# Fitting a minibinder to a bacterial response regulator

The target is a DNA-binding response regulator from Gammaproteobacteria, or possibly one domain of it: MRVLVVDDDPALRSGLCEQLQAAGLDAESAARADEADTWVRTTRFAAVVLDLGLPDGDGLDLIRQWRHRGIDTPVLVLSARGTPDERADGLEAGANDYLGKPFHGRELLARLRRLMQGNASLREPLRLGPDGSVRFDLVDESVEREGEQLALSPTLRRVLGVLVAARGRAVSKAHLMDQVRDLEAVASDNAVEQWIRRLRQRLGAALIVTVPGQGYAVTLFRRSP

The starting design is an 87-residue minibinder: MARPLTAEDFRELGLDDLIAGALEELEELDPDAAYAIPFEVDGQYYVAFVQPDPDDPSRYVIFGYARREDDRAVPLDPPVPIRRRRR

Predicted starting complex, target first:
Amino acid sequence: MRVLVVDDDPALRSGLCEQLQAAGLDAESAARADEADTWVRTTRFAAVVLDLGLPDGDGLDLIRQWRHRGIDTPVLVLSARGTPDERADGLEAGANDYLGKPFHGRELLARLRRLMQGNASLREPLRLGPDGSVRFDLVDESVEREGEQLALSPTLRRVLGVLVAARGRAVSKAHLMDQVRDLEAVASDNAVEQWIRRLRQRLGAALIVTVPGQGYAVTLFRRSP
Amino acid sequence: MARPLTAEDFRELGLDDLIAGALEELEELDPDAAYAIPFEVDGQYYVAFVQPDPDDPSRYVIFGYARREDDRAVPLDPPVPIRRRRR
Repeated sequence: MRVLVVDDDPALRSGLCEQLQAAGLDAESAARADEADTWVRTTRFAAVVLDLGLPDGDGLDLIRQWRHRGIDTPVLVLSARGTPDERADGLEAGANDYLGKPFHGRELLARLRRLMQGNASLREPLRLGPDGSVRFDLVDESVEREGEQLALSPTLRRVLGVLVAARGRAVSKAHLMDQVRDLEAVASDNAVEQWIRRLRQRLGAALIVTVPGQGYAVTLFRRSP
Repeated sequence: MARPLTAEDFRELGLDDLIAGALEELEELDPDAAYAIPFEVDGQYYVAFVQPDPDDPSRYVIFGYARREDDRAVPLDPPVPIRRRRR
């Protein structure tokens, strides 16, 4: 899933993008309202993290413009100060959630995932691979192949979950290793290749493609009517 | 907006040969792996998905493709075979 981070503070913007990428999300960033507007008009995002104090305008006005254009991308507002009236103004402008600075990175991720899960629950279920025989449940992270539940090890399920969360974008070997570090205290140099091979054996070779020089991606296909 | 590419479009535009050439330029091929291979048509950027042909592992097939901006692939059914070049 792709997320846009809009904040004029370069350290915060860089730090948020790193946290989002470590969580298996694609992150783009903008420092200004005009950049953010261009991104949102030209690219699909699962959510936007938006600081209100932008150098070229009020972030609430940006949200109002998006809502008037029929753009319903979920928006999590960041603010250094938020009185009850300021939070009400954000929600009336069309923001979906609000988070005060300073914030904990885990709280930001939890709120952001909730916004994206609400949006994803309105979509068709994810069917993986070219024949749609593999189904991934976004709520409980269960896996089916050809109507049968599959028991995957915690490590394989984490690897698949990271790939699915990337929504068909390449995930590097280094990111996959990092995402399983709490489950695999010691892993060999070829551990990722072994995990991908096991997933291909269990779920089909076409499910996961190697992206040369970049890593691995799941294949998401359009559902036939 | 570009129309979807069909299996016939791949052959008529020579994309099967282009993707075969790109695949052969990879340093190491895993015989059990599927690959994502970039290509371009009329200034539009795409990714082709290839795997060993399940019925003939000496060949690859293109089983789908996506525009670079899209989060969903279009299946090619039947898959488009590509031949391996001989030296």

The site includes a target strand (V209, T210, V211), a loop (T219 to R222) and nearby arginines R167, R197 and R200. Edits and residues numbered below 100 belong to the binder unless noted, and higher numbers to the target. Each mutant is compared with the reference, the best design so far. All structures and binding effects are computed, not measured, and may be mistaken.

## The target strand and its neighbors

What do A34G, F49Y and A73L do together? They are expected to reduce affinity sharply, and the complex cannot be modelled reliably. In the reference, binder A34 forms backbone hydrogen bonds with target T210 and R200, and A73 with L220 and R222, while F49 rests on V209, T219 and F221. Glycine's flexibility, a buried hydroxyl or leucine's bulk could each be responsible.

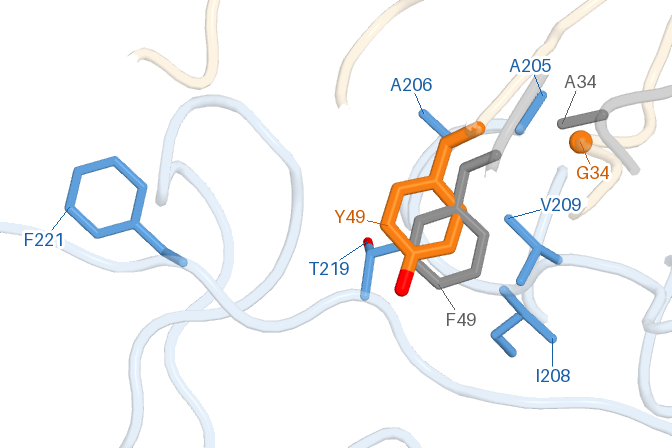
A34G and F49Y near target V209, T219 and F221, with old side chains gray, new ones orange and target residues blue. These views use one predicted model apiece and draw its polar contacts as dashes; the text goes by what most predictions agree on, which may be fewer bonds.

How about D30Y with G64M? Predicted affinity falls steeply, and no clear binding position emerges. Loop residue D30 only grazes target R197, as strand residue G64 does F221. Lost charge or crowding is plausible, but such faint contacts settle little.

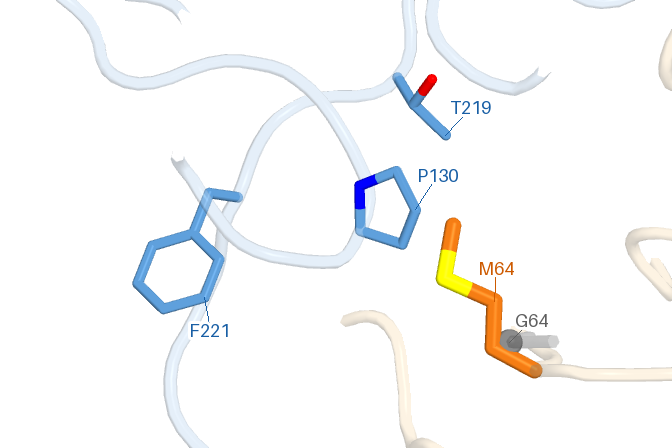
G64M beside target P130, T219 and F221.

## The loops along the rim

What follows from L26V, Y60R and D71E? This mutant is expected to enhance affinity and becomes the reference. Binder E71 keeps the salt bridge to target R167 and now also lies against that arginine, perhaps thanks to its extra methylene. V26 still touches P212, and position 60 has no lasting target contact either way. Y35 gains P212 while R72 loses L220. No single edit can claim the benefit.

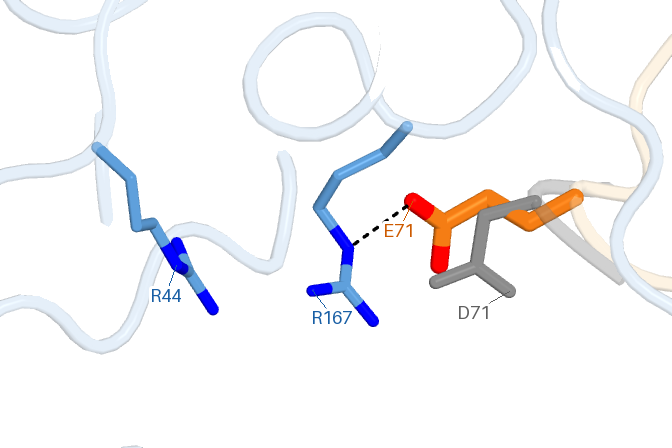
D71E with target R44 and R167.

And Y35I with E71I? A large reduction in affinity is expected. On the binder's first strand, I35 keeps target P212 but loses T210. I71 touches the target's R69, G70, R167 and R169, yet cannot form a salt bridge. A36 gains V211, but R72 loses F221 and V74 loses R222, suggesting a loosened loop.

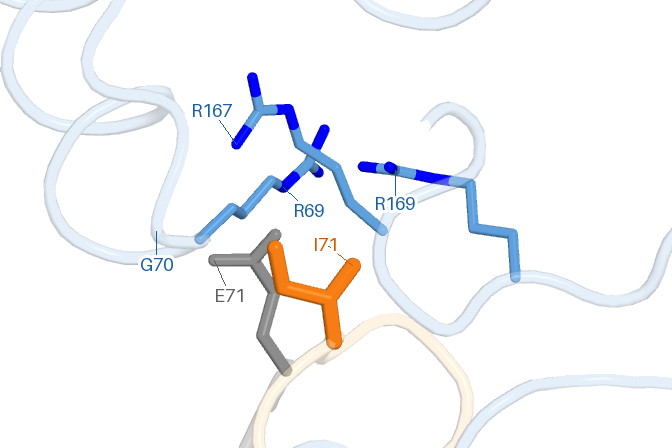
E71I among target R69, G70, R167 and R169.

What happens with A34L and D70I? Affinity is expected to drop heavily, with no dependable model of the complex. Leucine may not fit where alanine sits against target V209, and isoleucine removes the charge that pairs D70 with R222.

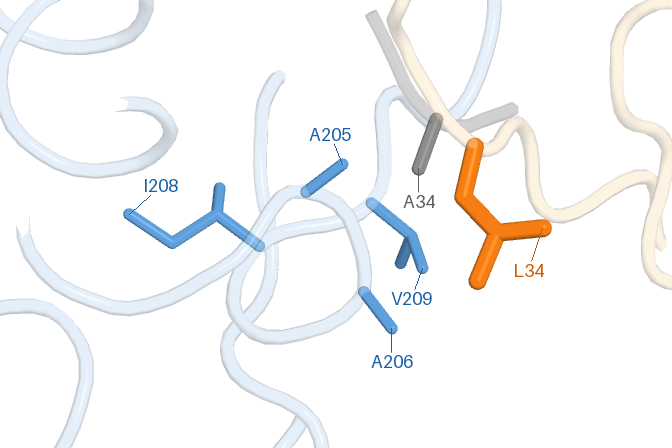
A34L near target A205, A206, I208 and V209.

## Beside the backbone pairing

How do A33W and G64F fare? They are expected to reduce affinity greatly, leaving the binder's placement uncertain. Binder A33 only brushes target R200 and T210, and G64 brushes F221. Light contact need not mean there is room for an aromatic ring.

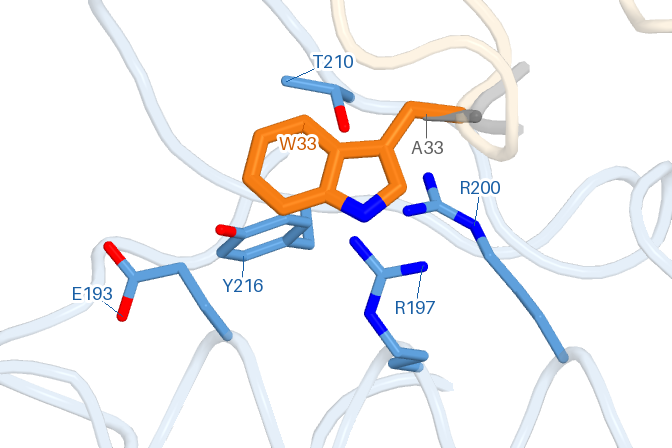
A33W, laid onto the reference pose, near target R197, R200 and T210.

What about D30L, A34D and P75K? The prediction is much lower affinity and no settled pose. In this reference, D30 forms a salt bridge with target R197, which leucine cannot do. The other edits put charges where A34 meets V209 and P75 meets F221, probably a poor match for those nonpolar surfaces.

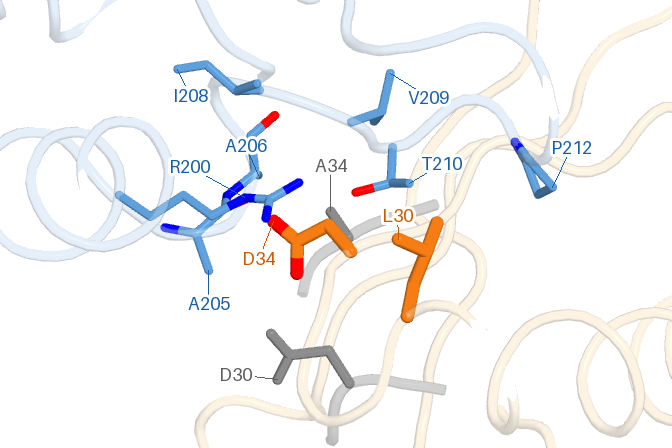
A34D and D30L, laid onto the reference pose, near target R200, V209 and T210.

What comes of Y45E and Q51M, both on the binder's second strand? They are expected to enhance affinity, and both are carried forward. Q51 barely reaches target A205 and A206, whereas M51 settles against A206, where a flexible nonpolar chain plausibly suits the methyl group. Position 45 makes no regular target contact, though an indirect contribution remains possible.

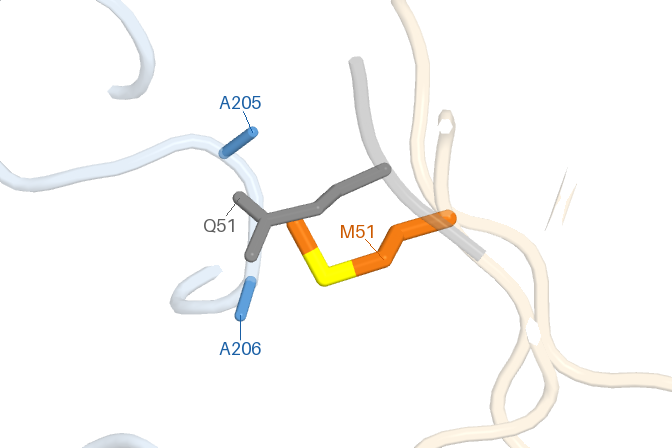
Q51M beside target A205 and A206.

Where do A33V and A36V lead? Expected affinity is far lower. Binder V33 now presses on target R200, and V36 adds V211 while keeping its V209 contact and T210 backbone bond. R72 also regains L220. However, A34 loses its hydrogen bond to R200, so the branched side chains may buy contact at the cost of backbone geometry.

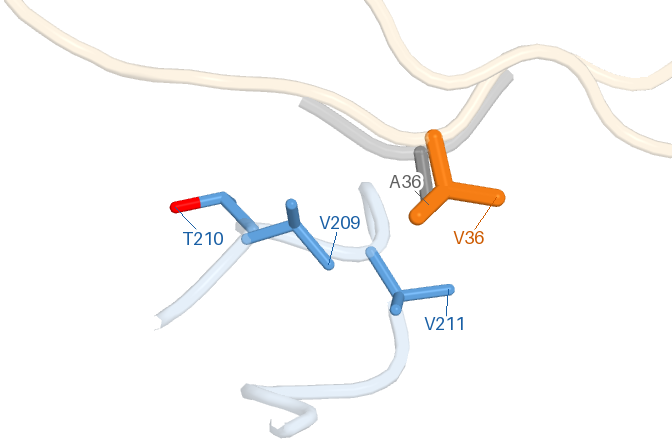
A36V against target V209, T210 and V211.

## Around F221 and the arginines

What is the effect of A73Y with P75L? A severe loss of affinity is expected, and the binder finds no convincing position. Both original residues lie against target F221. Tyrosine may crowd the backbone pairing with L220 and R222, while replacing proline may slacken the loop.

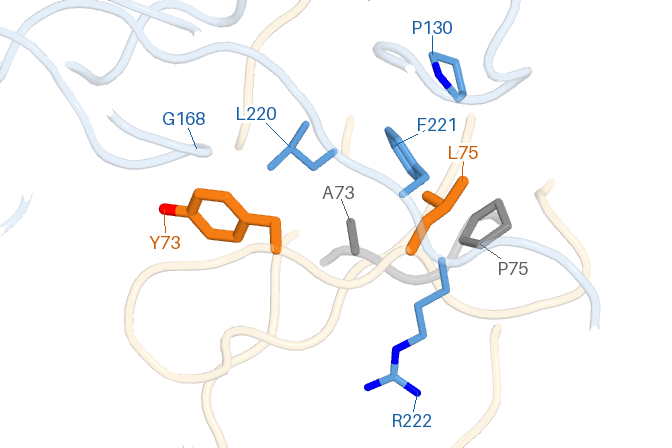
A73Y and P75L, laid onto the reference pose, near target L220, F221 and R222.

How does A33W do alongside A34H? The pair is expected to reduce affinity drastically, and no trustworthy complex results. Two rings replace two methyl groups beside target R200 and T210, which could keep the backbones apart.

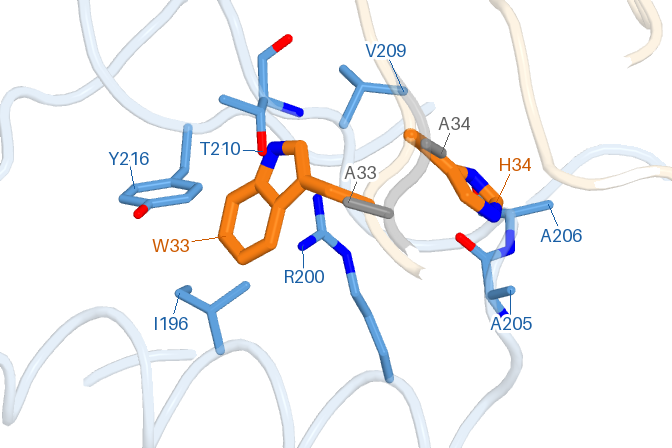
A34H and A33W, laid onto the reference pose, near target R200, V209 and T210.

What do A34I, A36T and P75I bring? Predicted affinity plunges, with the pose unresolved. Both alanines touch target V209 and bond to the T210 backbone, where branching may be hard to accommodate. The rigid proline at F221 goes too, so the cause cannot be singled out.

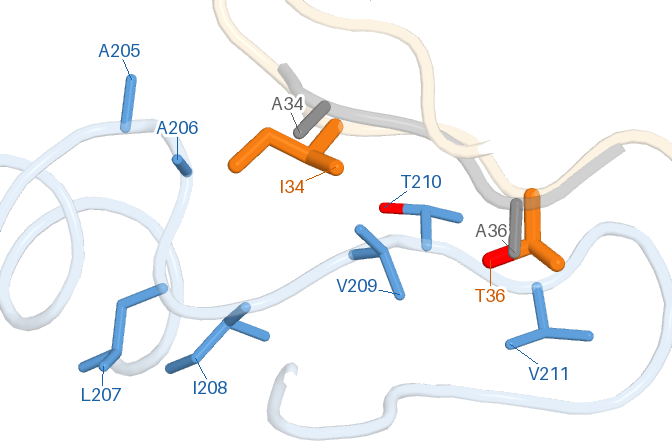
A34I and A36T, laid onto the reference pose, along target V209, T210 and V211.

And two isoleucines, E71I and A73I? These are expected to reduce affinity substantially. I71 touches target R167, G168 and R169 but gives up the salt bridge and the L220 contact that E71 now has. I73 reaches P130 and keeps its backbone bond to L220, but loses R222 and F221. Binder F63 and R72 also lose F221, suggesting that the fit around this ring is disrupted.

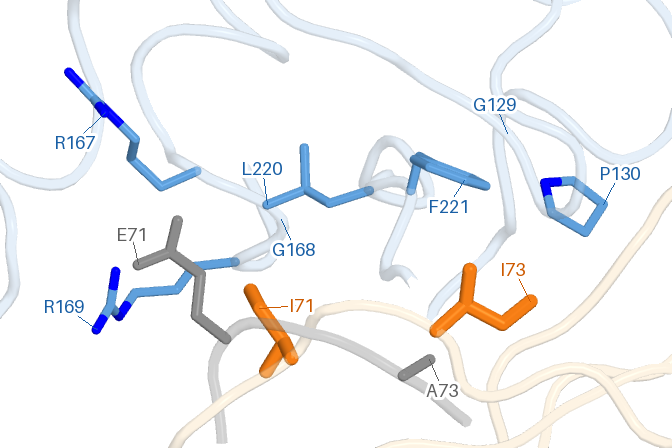
E71I and A73I near target P130, R167, L220 and F221.

What changes with A33E and E71D? Affinity is expected to be much reduced. E33 gains a salt bridge to target R200 and a hydrogen bond to T210. The shorter D71 keeps its R167 salt bridge but no longer nestles against R167 or L220. That loss may matter, though the contacts do not explain so large a drop.

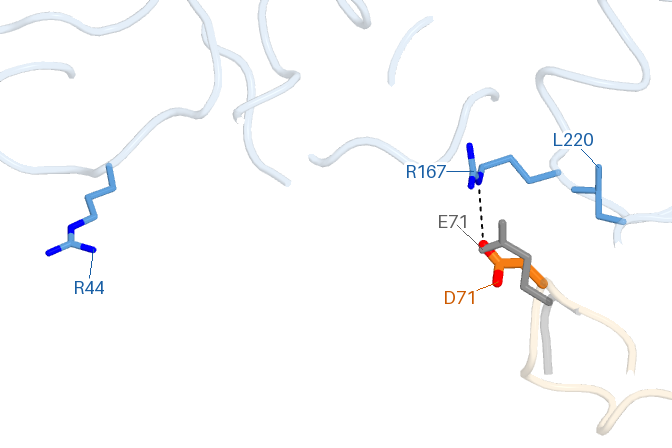
E71D with target R44, R167 and L220.

How do A66K and R67P, on the third strand, compare? Enhanced affinity is expected, making this the new reference. Neither position touches the target consistently beforehand. Afterwards P67 skims target R222, and binder R72 recovers L220. Proline might steady the following loop, but the contacts offer little explanation.

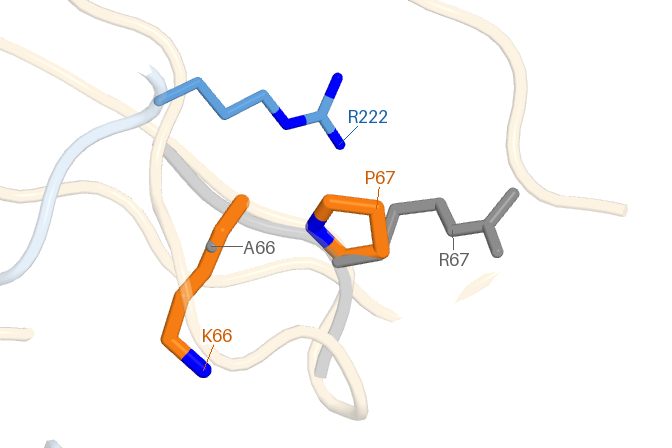
R67P and A66K with target R222.

What results from E71D with P75W? The pair is expected to reduce affinity by a wide margin. D71 switches from target R167 to R222, and D70 loses its own bridge to R222. W75 reaches P130 and T219 instead of F221, which binder F49 and F63 also lose. The large ring may pry this cluster apart.

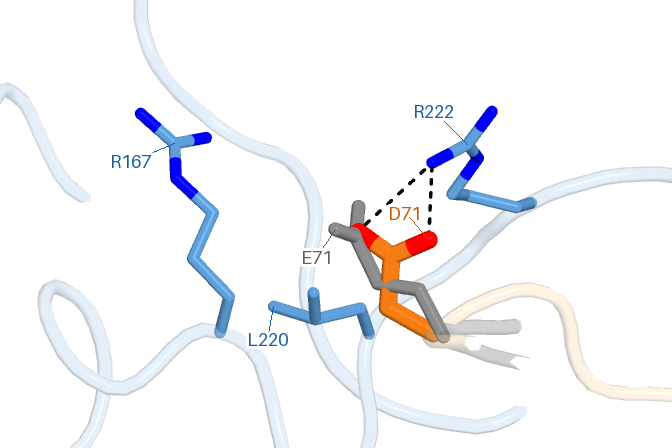
E71D with target R167, L220 and R222.

## What the target wants

The best design carries L26V, Y45E, Q51M, Y60R, A66K, R67P and D71E. It has a confidently modelled interface and is expected to bind far better than the start: MARPLTAEDFRELGLDDLIAGALEEVEELDPDAAYAIPFEVDGQEYVAFVMPDPDDPSRRVIFGYKPREDERAVPLDPPVPIRRRRR

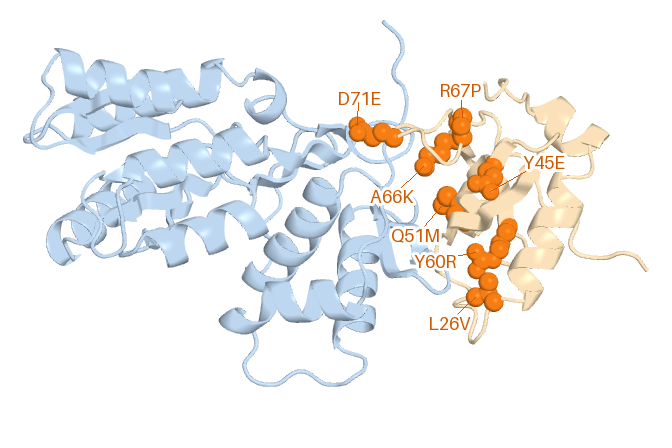
The final complex, with the target pale blue, the binder pale orange and changed side chains as orange spheres.

The predictions favor two stretches of backbone pairing held by small residues: binder A34 and A36 against target T210, and A73 against L220 and R222. Around these they favor nonpolar contacts, with F49, F63 and P75 on target F221, Y35 and V26 on P212, and M51 on A206. At the rim, acids suit the arginines: D70 for R222 and the longer E71 for R167, with binder R72 lying along L220 to R222.

They argue against replacing the alanines at 33, 34, 36 and 73, adding bulk at 64, removing P75 or trading the acids for nonpolar residues. Since every edit comes with others, these are patterns rather than isolated effects. Extra contacts are a poor guide on their own, particularly when they cost a backbone hydrogen bond or the fit around F221.